# Changing an antibody Fv against a phage gp6-like head-tail connector protein

The target is a phage gp6-like head-tail connector protein from Lactobacillus.

Target sequence: MTLDELKTQLLQELNLDDTEENQSTLNALVEDSLSFVKDSVDSKADTEEMLQDGMFVRAVKTLATQMFYDRTLANGTSIGLRMMLSHLKGKVGSNGWLR

Starting heavy chain (HC) and light chain (LC), each numbered sequentially: VH: DVQLVESGGGLVQPGGSLRLSCTVSGITLSNSIMTWVRQAPGKGLEYIGYIYNEALIRYADSVKGRFTISKDTSKNTVYLQMNSLRAEDTAVYYCARGDFFFGAFELWGQGTLVTVSS VL: DIQMTQSPSTLSASVGDRVTITCQSSQNISDYGEVSWYQQKPGKAPKLLIYWTDYLESGVPSRFSGSGSGTEFTLTISSLQPDDFATYYCAGSRIGSLPTFGQGTKLEIK

Modelled complex:
């Protein structure tokens, strides 16, 4: 999927009011979350390639959703997210993501 | 060392109100999705609703407008306020814990029985 | 909301049998959703067996396994033990929605 498709899907899945404020906020959080997840797994990987992995997309959506409802992450990232990151790191070979 | 204990169940008349408590020990409620699940006698499990924080609370349609979930972090307790009770609300009520959008609930209380009958 | 339809409603089997329980979702949930499986014995709370479709919860015997994608999901017990006679529930969710249970499968001794 594309980043724009991910943003659109998450807005619909959260059943948020379709306001400019909600769209702008969630889109920024998705981008921040994507950067965080990618950097935690393989910062040099191709983003479009990583977005084809269902667990990568779930990790991005999970973090973006948590940040939407708990902006400061007062208690850190979730255990579920950290488990997803561990599984995704297992897909990084000697030559990078899925290599 | 982690326990969830429900309390406050009992017999109540139709149209009445009751508040259930779920007291949590051995963990903080941070990053937890706390849920209420009920089971009518001889029936299956039904999710009633969940709370992450005051900004994220969801309810099943069957209880929306009658039930309210809240959290008191100072007491490490989650509440289920049940109003306008009906006979169909008769069930064992469980609280359960899952990590934020982990997608499953790994910790459960033993349940408290609510009976709605004349 | 996602509706989960579980089958069969009742299953009779013997110790040592391989059993399979199926759950069908009303919407495709392979895309960023998840299925979990629970065991419940009379008078007891449910116990988590499987999360994320096929990940085994800590302490659950390896004879339990999950699989599936799209709208079709299964729980398999490879060699049924006496302790496995119970009622089994699937649950399905998407991010931000309330999860829903299947109707349950009562696994009885033949």
């Amino acid at each position: 999927m594309t980043l724009d498709e991910l943003k659109t899907q998450l807005l619909q899945e959260l059943n948020l009011d379709d306001t400019e404020e909600n769209q702008s906020t969630l889109n920024a959080l998705v981008e921040d979350s994507l950067s965080f997840v990618k950097d935690s797994v393989d910062s040099k990987a191709d983003t479009e390639e990583m977005l084809q992995d269902g667990m990568f997309v779930r990790a991005v959506k999970t973090l973006a959703t948590q940040m939407f409802y708990d902006r400061t992450l007062a208690n850190g990232t979730s255990i579920g997210l950290r488990m997803m990151l561990s599984h995704l790191k297992g897909k990084v070979g000697s030559n990078g993501w899925l290599r | 060392d982690v326990q969830l204990v429900e309390s406050g169940g009992g017999l109540v008349q139709p149209g009445g109100s009751l508040r259930l408590s779920c007291t949590v020990s051995g963990i903080t409620l941070s990053n937890s999705i706390m849920t209420w699940v009920r089971q009518a006698p001889g029936k299956g499990l039904e999710y009633i609703g969940y709370i992450y924080n005051e900004a994220l609370i969801r309810y099943a349609d069957s209880v929306k407008g009658r039930f309210t979930i809240s959290k008191d972090t100072s007491k490490n307790t989650v509440y289920l306020q049940m109003n306008s009770l009906r006979a169909e609300d008769t069930a064992v009520y469980y609280c359960a814990r899952g990590d934020f959008f982990f997608g499953a609930f790994e910790l459960w209380g033993q349940g408290t029985l609510v009976t709605v009958s004349s | 909301d996602i509706q989960m339809t579980q089958s069969p409603s009742t299953l009779s089997a013997s110790v040592g049998d391989r059993v399979t329980i199926t759950c069908q979702s009303s919407q495709n949930i392979s895309d960023y959703g998840e299925v979990s499986w629970y065991q419940q014995k009379p008078g007891k709370a449910p116990k988590l067996l499987i999360y994320w479709t096929d990940y085994l919860e800590s302490g659950v015997p390896s004879r339990f396994s999950g699989s599936g994608s799209g709208t079709e999901f299964t729980l398999t017990i490879s060699s049924l033990q006496p302790d496995d006679f119970a009622t089994y529930y699937c649950a399905g969710s998407r991010i931000g929605s309330l999860p829903t249970f299947g109707q349950g499968t009562k696994l009885e001794i033949k």

All structures here are computed, and every verdict on binding is a prediction from the modeled interface, not a measurement.

## Trial 1: HC Tyr52→Gly / LC Gly33→Asp / LC Tyr55→His

The predicted effect is strongly negative, so the starting design remains the reference, the best design so far. In it, HC Tyr52 in CDR-H2 hydrogen-bonds to target Gln66 and Asp70, LC Gly33 makes a backbone hydrogen bond to target Arg58, and LC Tyr55 rests against target Met55 and His87.

Glycine removes the first side chain, aspartate adds charge where there was none, and histidine shrinks an aromatic surface. The variant cannot be placed reliably on the target, and any of these changes could be responsible.

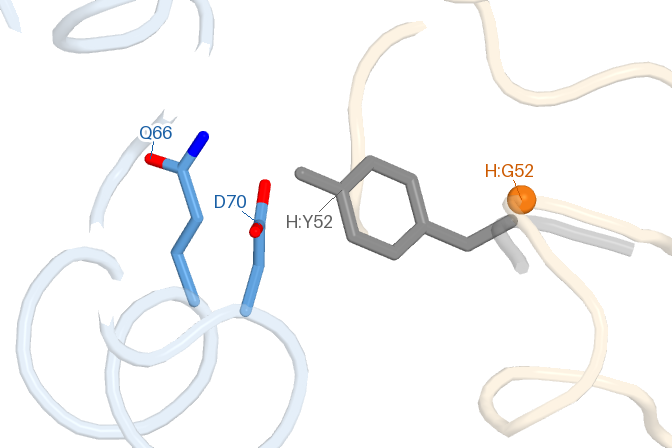
HC Tyr52→Gly on the reference pose near target Gln66 and Asp70, with the old side chain gray, the new one orange and target residues blue. In every panel, a dashed line is a polar contact in that particular model; the text goes by what most predictions agree on, which may be fewer bonds.

## Trial 2: HC Tyr52→Trp / HC Asp99→Glu

This pair has a negative predicted effect and is dropped. Tryptophan lies against target Gln66, Tyr69 and Asp70 but makes neither of tyrosine's hydrogen bonds. In CDR-H3, Asp99 hydrogen-bonds to target Ser78 and the backbone of Ile79 and Gly80, whereas the longer glutamate only grazes Gly80.

HC Arg58 also loses its hydrogen bond to target Tyr69. Extra bulk seems a poor substitute for well-placed polar groups.

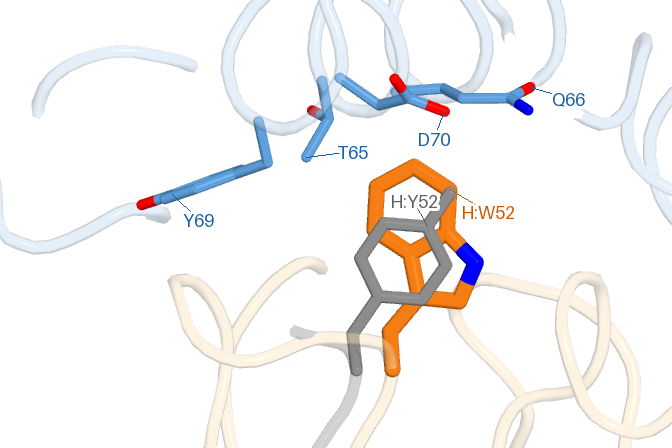
HC Tyr52→Trp with target Thr65, Gln66, Tyr69 and Asp70.

## Trial 3: HC Tyr52→Lys

On its own, lysine has a large negative predicted effect, and the reference stands. It could in principle pair with target Asp70, yet no dependable binding pose emerges. A flexible, charged chain probably cannot replace a rigid ring that both packs on Asp70 and holds a hydroxyl in position.

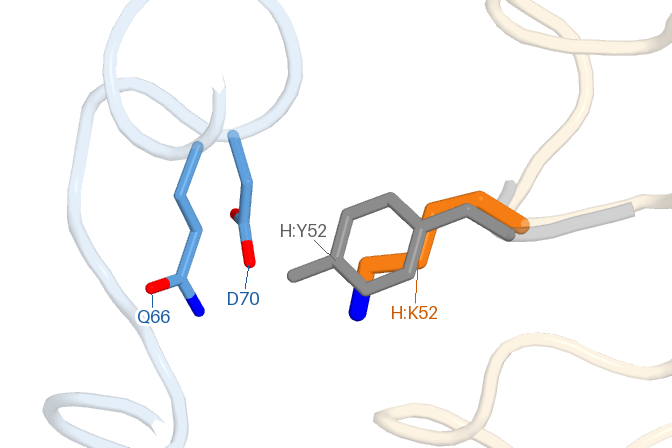
HC Tyr52→Lys on the reference pose beside target Gln66 and Asp70.

## Trial 4: HC Asp99→Asn / LC Gly96→Glu

The prediction is sharply negative, and neither change is kept. Asparagine preserves the size of Asp99 but loses the charge that suits backbone NH groups, such as those of target Ile79 and Gly80. In CDR-L3, Gly96 only skims target Glu13 and Leu14, so glutamate there could meet a like charge. Without a trustworthy pose, both explanations remain conjecture.

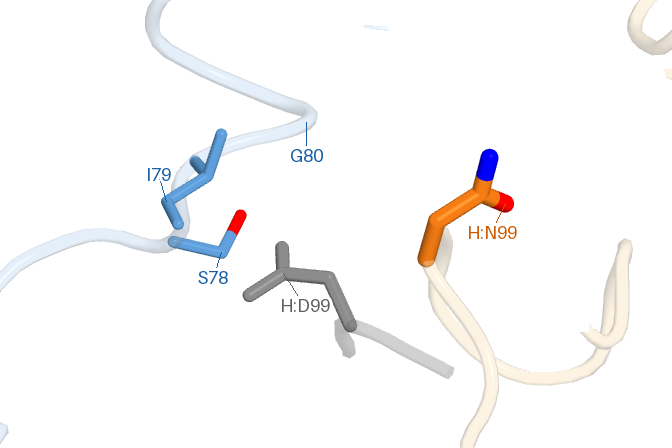
HC Asp99→Asn on the reference pose with target Ser78, Ile79 and Gly80.

## Trial 5: HC Asn31→Gln

Here the predicted effect is neutral, and the reference keeps asparagine. Both amides in this CDR-H1 position hydrogen-bond to the backbone of target Asn75, and glutamine also leans on that residue. Elsewhere, LC Ile95 gains packing on target Arg58 while HC Tyr52 loses it on target Asp70. The site appears to accept either length of amide.

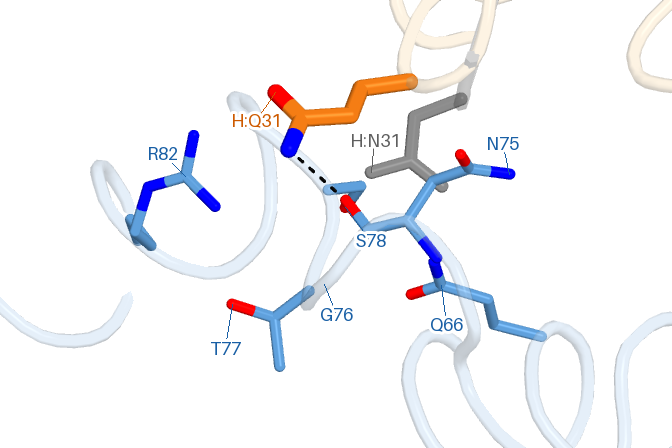
HC Asn31→Gln near target Gln66, Asn75, Gly76, Thr77 and Ser78.

## Trial 6: HC Tyr52→Ile / HC Arg58→Gln / HC Phe100→His

Together these have a strongly negative predicted effect and are discarded. Isoleucine cannot supply the hydrogen bonds of Tyr52, glutamine may be too short to reach target Tyr69 as HC Arg58 does, and histidine is more polar than the phenyl ring lying on target Thr65 and Gln66. The model finds no convincing pose, and the individual costs are unknown.

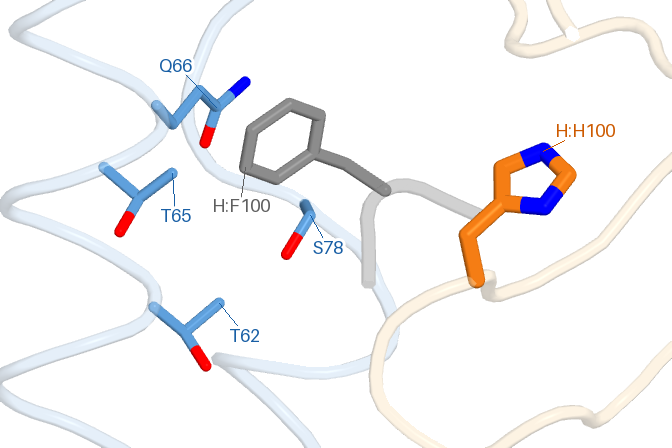
HC Phe100→His on the reference pose near target Thr62, Thr65, Gln66 and Ser78.

## Trial 7: HC Phe101→Tyr / LC Gly96→Pro

The predicted effect is positive, and this variant becomes the reference. Where Phe101 only brushed target Thr62, tyrosine settles among Thr62, Leu63, Gln66, Ser78, Gly80, Leu81 and Met84. It hydrogen-bonds to Gln66, and its backbone bonds to target Arg58.

Proline packs against target Leu14 and Tyr69, adding a nonpolar surface that glycine lacks, and may also stiffen CDR-L3. Either change, or both, could account for the gain.

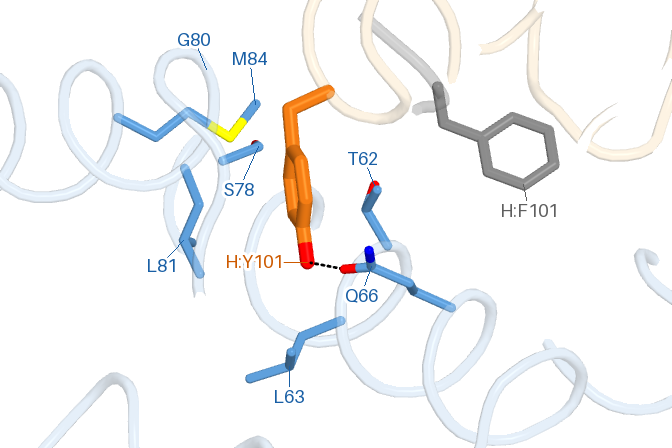
HC Phe101→Tyr among target Thr62, Leu63, Gln66, Ser78, Gly80, Leu81 and Met84.

## Trial 8: HC Leu29→Phe / HC Tyr101→Phe / LC Asp31→Thr

This combination is positive in the prediction, and all three changes carry forward. The restored Phe101 gives up tyrosine's contacts with target Gln66 and Ser78 but stays seated against Thr62, Leu63, Gly80, Leu81 and Met84. Filling this pocket evidently does not require the hydroxyl.

In CDR-L1, Asp31 hardly reaches the target, while threonine packs on target Arg58 and hydrogen-bonds to Lys61. HC position 29 has no lasting target contact with either side chain. Threonine is a plausible contributor, but its effect is not isolated.

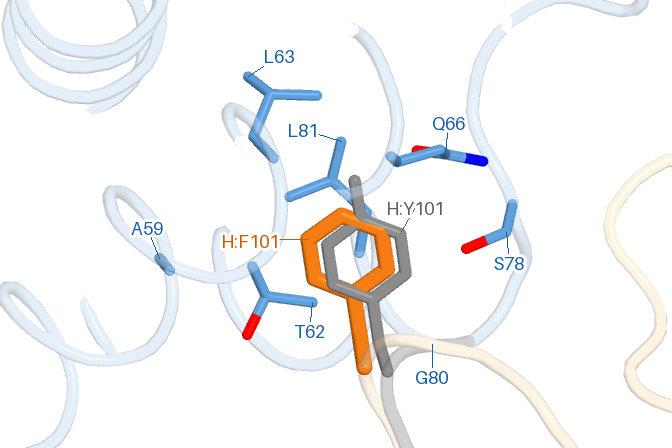
HC Tyr101→Phe with target Thr62, Leu63, Gln66, Gly80 and Leu81.

## Trial 9: LC Arg94→Lys

The swap has a negative predicted effect, so arginine stays. Lysine forms a salt bridge with target Glu13, against which arginine packs, but neighboring LC Pro96 loses its contact with target Tyr69. Arginine's broad, flat tip may support the fit of CDR-L3 better. A new salt bridge does not guarantee a better interface.

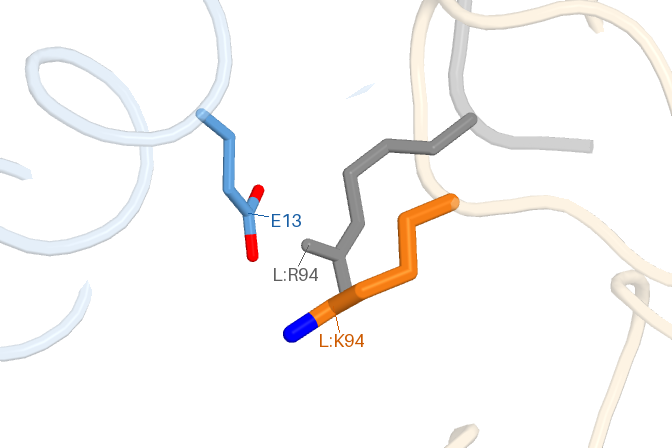
LC Arg94→Lys beside target Glu13.

## Trial 10: HC Tyr52→Asn / HC Phe100→Ile

A large negative effect is predicted, leaving the reference unchanged. Asparagine can hydrogen-bond but lacks tyrosine's reach toward target Gln66 and Asp70. Isoleucine is hydrophobic but lacks the flat face that Phe100 now lays across target Thr62, Thr65 and Gln66. No reliable pose results, and the loss of either ring could be the cause.

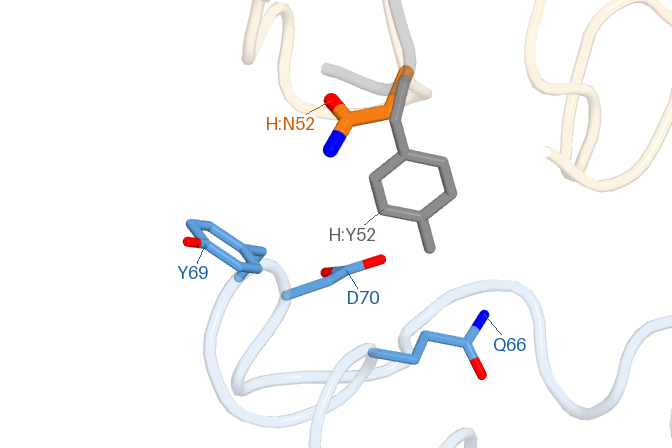
HC Tyr52→Asn on the reference pose with target Gln66, Tyr69 and Asp70.

## Trial 11: HC Asn31→Gly / HC Phe100→Asn / HC Phe101→Leu

These changes are set aside after a strongly negative prediction. Glycine removes an amide that, in the current reference, hydrogen-bonds to target Gln66 and the Gly76 backbone. The other two replace adjacent CDR-H3 rings with smaller side chains, probably leaving the surface around target Thr62 poorly covered. The complex is too uncertain to show which loss matters most.

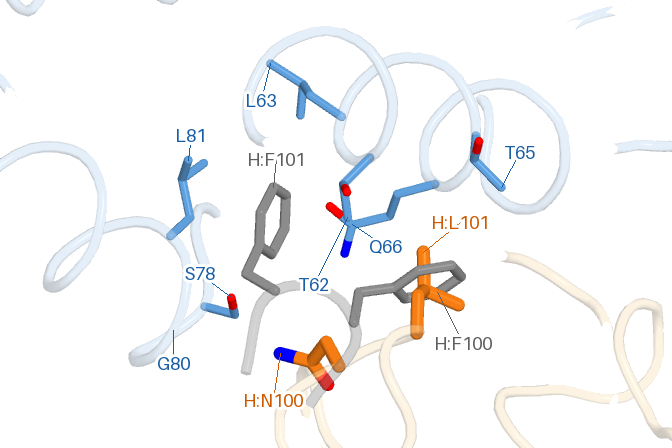
HC Phe100→Asn / HC Phe101→Leu on the reference pose near target Thr62, Leu63, Thr65, Gln66 and Leu81.

## Trial 12: HC Phe101→Glu

The predicted effect of this single change is strongly negative, and Phe101 is retained. Glutamate keeps the backbone hydrogen bond to target Arg58 and adds a salt bridge to it, but abandons Thr62, Leu63, Leu81 and Met84. Neighboring HC Phe100 also slips off target Thr62. The charge pair apparently cannot repay the cost of emptying a largely nonpolar pocket.

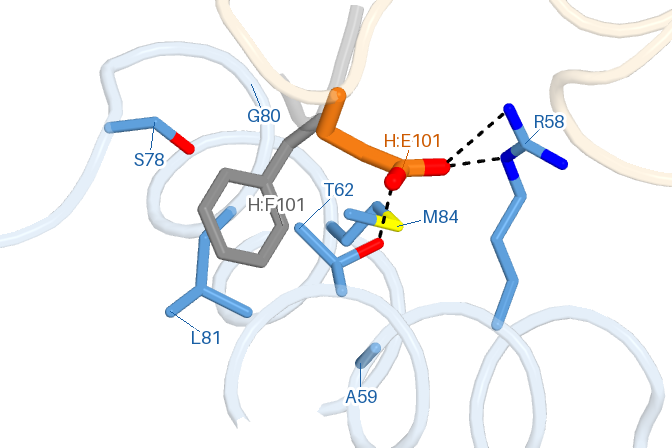
HC Phe101→Glu with target Arg58, Thr62, Gly80, Leu81 and Met84.

## Trial 13: LC Ser97→Arg

Arginine brings a positive predicted effect and joins the reference. Serine at this CDR-L3 position only grazes target Glu13, and arginine is similarly marginal, brushing Gln12 and Glu13. The contacts do not explain the gain, although longer-range attraction to the acidic Glu13 is possible.

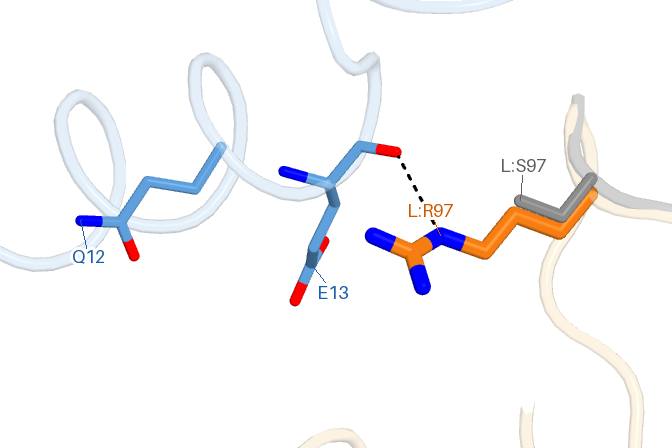
LC Ser97→Arg near target Gln12 and Glu13.

## Trial 14: HC Asn53→Gln / LC Ser30→Thr / LC Tyr55→Val

The prediction turns out heavily negative, and none of these is adopted. Glutamine rests on target Asp70 instead of making asparagine's hydrogen bond to the Tyr69 backbone. Nearby, HC Tyr52 loses its bond to target Asp70, and HC Arg58 its bond to target Tyr69.

Valine gives up the packing of LC Tyr55 on target Met55 and His87, while LC position 30 stays peripheral. The disturbed CDR-H2 network and the missing ring are both likely costs.

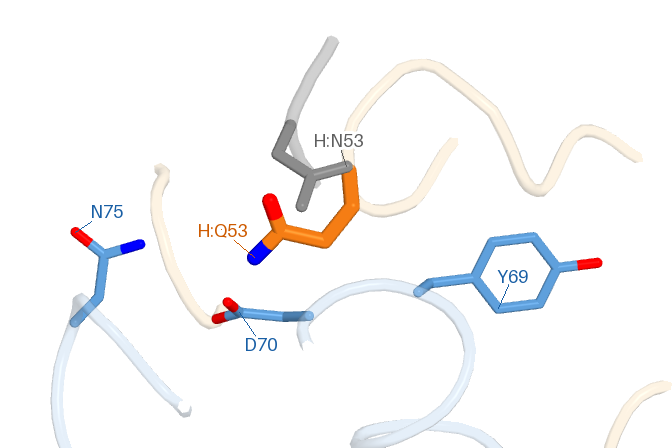
HC Asn53→Gln with target Tyr69, Asp70 and Asn75.

## Trial 15: HC Glu54→Asp / LC Ser93→Tyr

For this pair the predicted effect is negative, and the reference holds. Neither position makes steady contact with the target before or after. Even so, HC Phe101 loses its backbone hydrogen bond to target Arg58, and LC Trp52 stops packing on that same residue. The cause is probably indirect, perhaps a shift in loop shape.

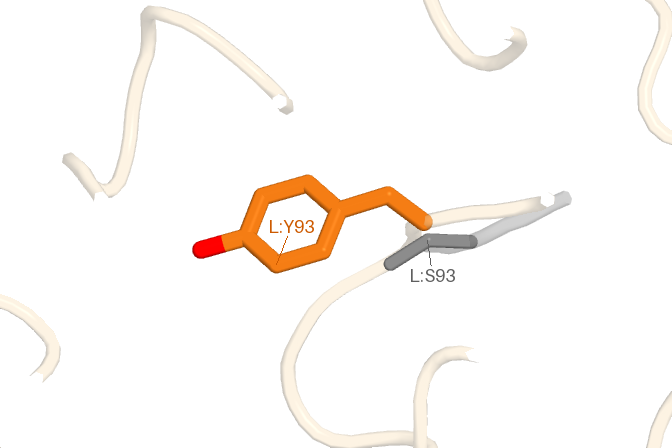
Close-up of LC Ser93→Tyr, with no target residue near enough to be drawn.

## What this target wants from a binder

The best design is the reference from trial 13, whose modeled interface is confident and predicted to be far better than the starting one. It carries HC Leu29→Phe / LC Asp31→Thr / LC Gly96→Pro / LC Ser97→Arg, with HC position 101 back at its original phenylalanine.

Final sequences: VH: DVQLVESGGGLVQPGGSLRLSCTVSGITFSNSIMTWVRQAPGKGLEYIGYIYNEALIRYADSVKGRFTISKDTSKNTVYLQMNSLRAEDTAVYYCARGDFFFGAFELWGQGTLVTVSS VL: DIQMTQSPSTLSASVGDRVTITCQSSQNISTYGEVSWYQQKPGKAPKLLIYWTDYLESGVPSRFSGSGSGTEFTLTISSLQPDDFATYYCAGSRIPRLPTFGQGTKLEIK

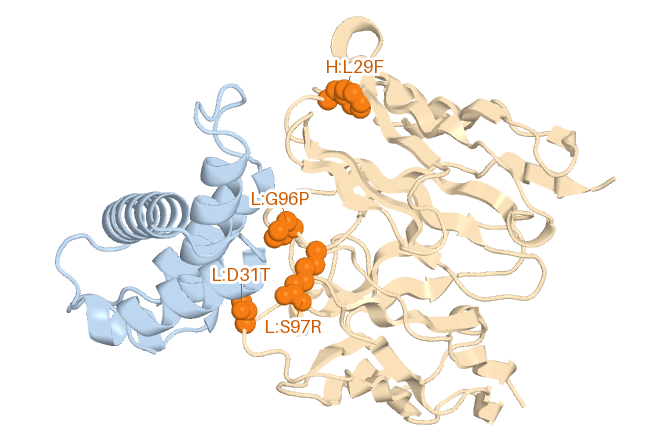
The final complex, with the target pale blue, the binder pale orange and side chains that differ from the start as orange spheres.

The predictions favor an aromatic core. HC position 101 suits phenylalanine or tyrosine in the pocket lined by target Thr62, Leu63, Leu81 and Met84, with HC Phe100 alongside on target Thr65 and Gln66. LC Trp52 and Tyr55 cover target Met55 and His87.

Around that core, they favor polar groups of the right reach: HC Tyr52 for target Gln66 and Asp70, HC Asn53 and Arg58 for target Tyr69, HC Asp99 for target Ser78 and Gly80, and an amide at HC position 31 for target Asn75. On the light chain, the favored set has Thr31 at target Arg58 and Lys61, Pro96 at target Leu14 and Tyr69, and arginines at 94 and 97 near target Glu13.

The predictions argue against replacing HC Tyr52, putting an acidic side chain in the HC Phe101 pocket, or trading snug packing for a salt bridge. They also counsel care with conservative swaps and with positions that never touch the target.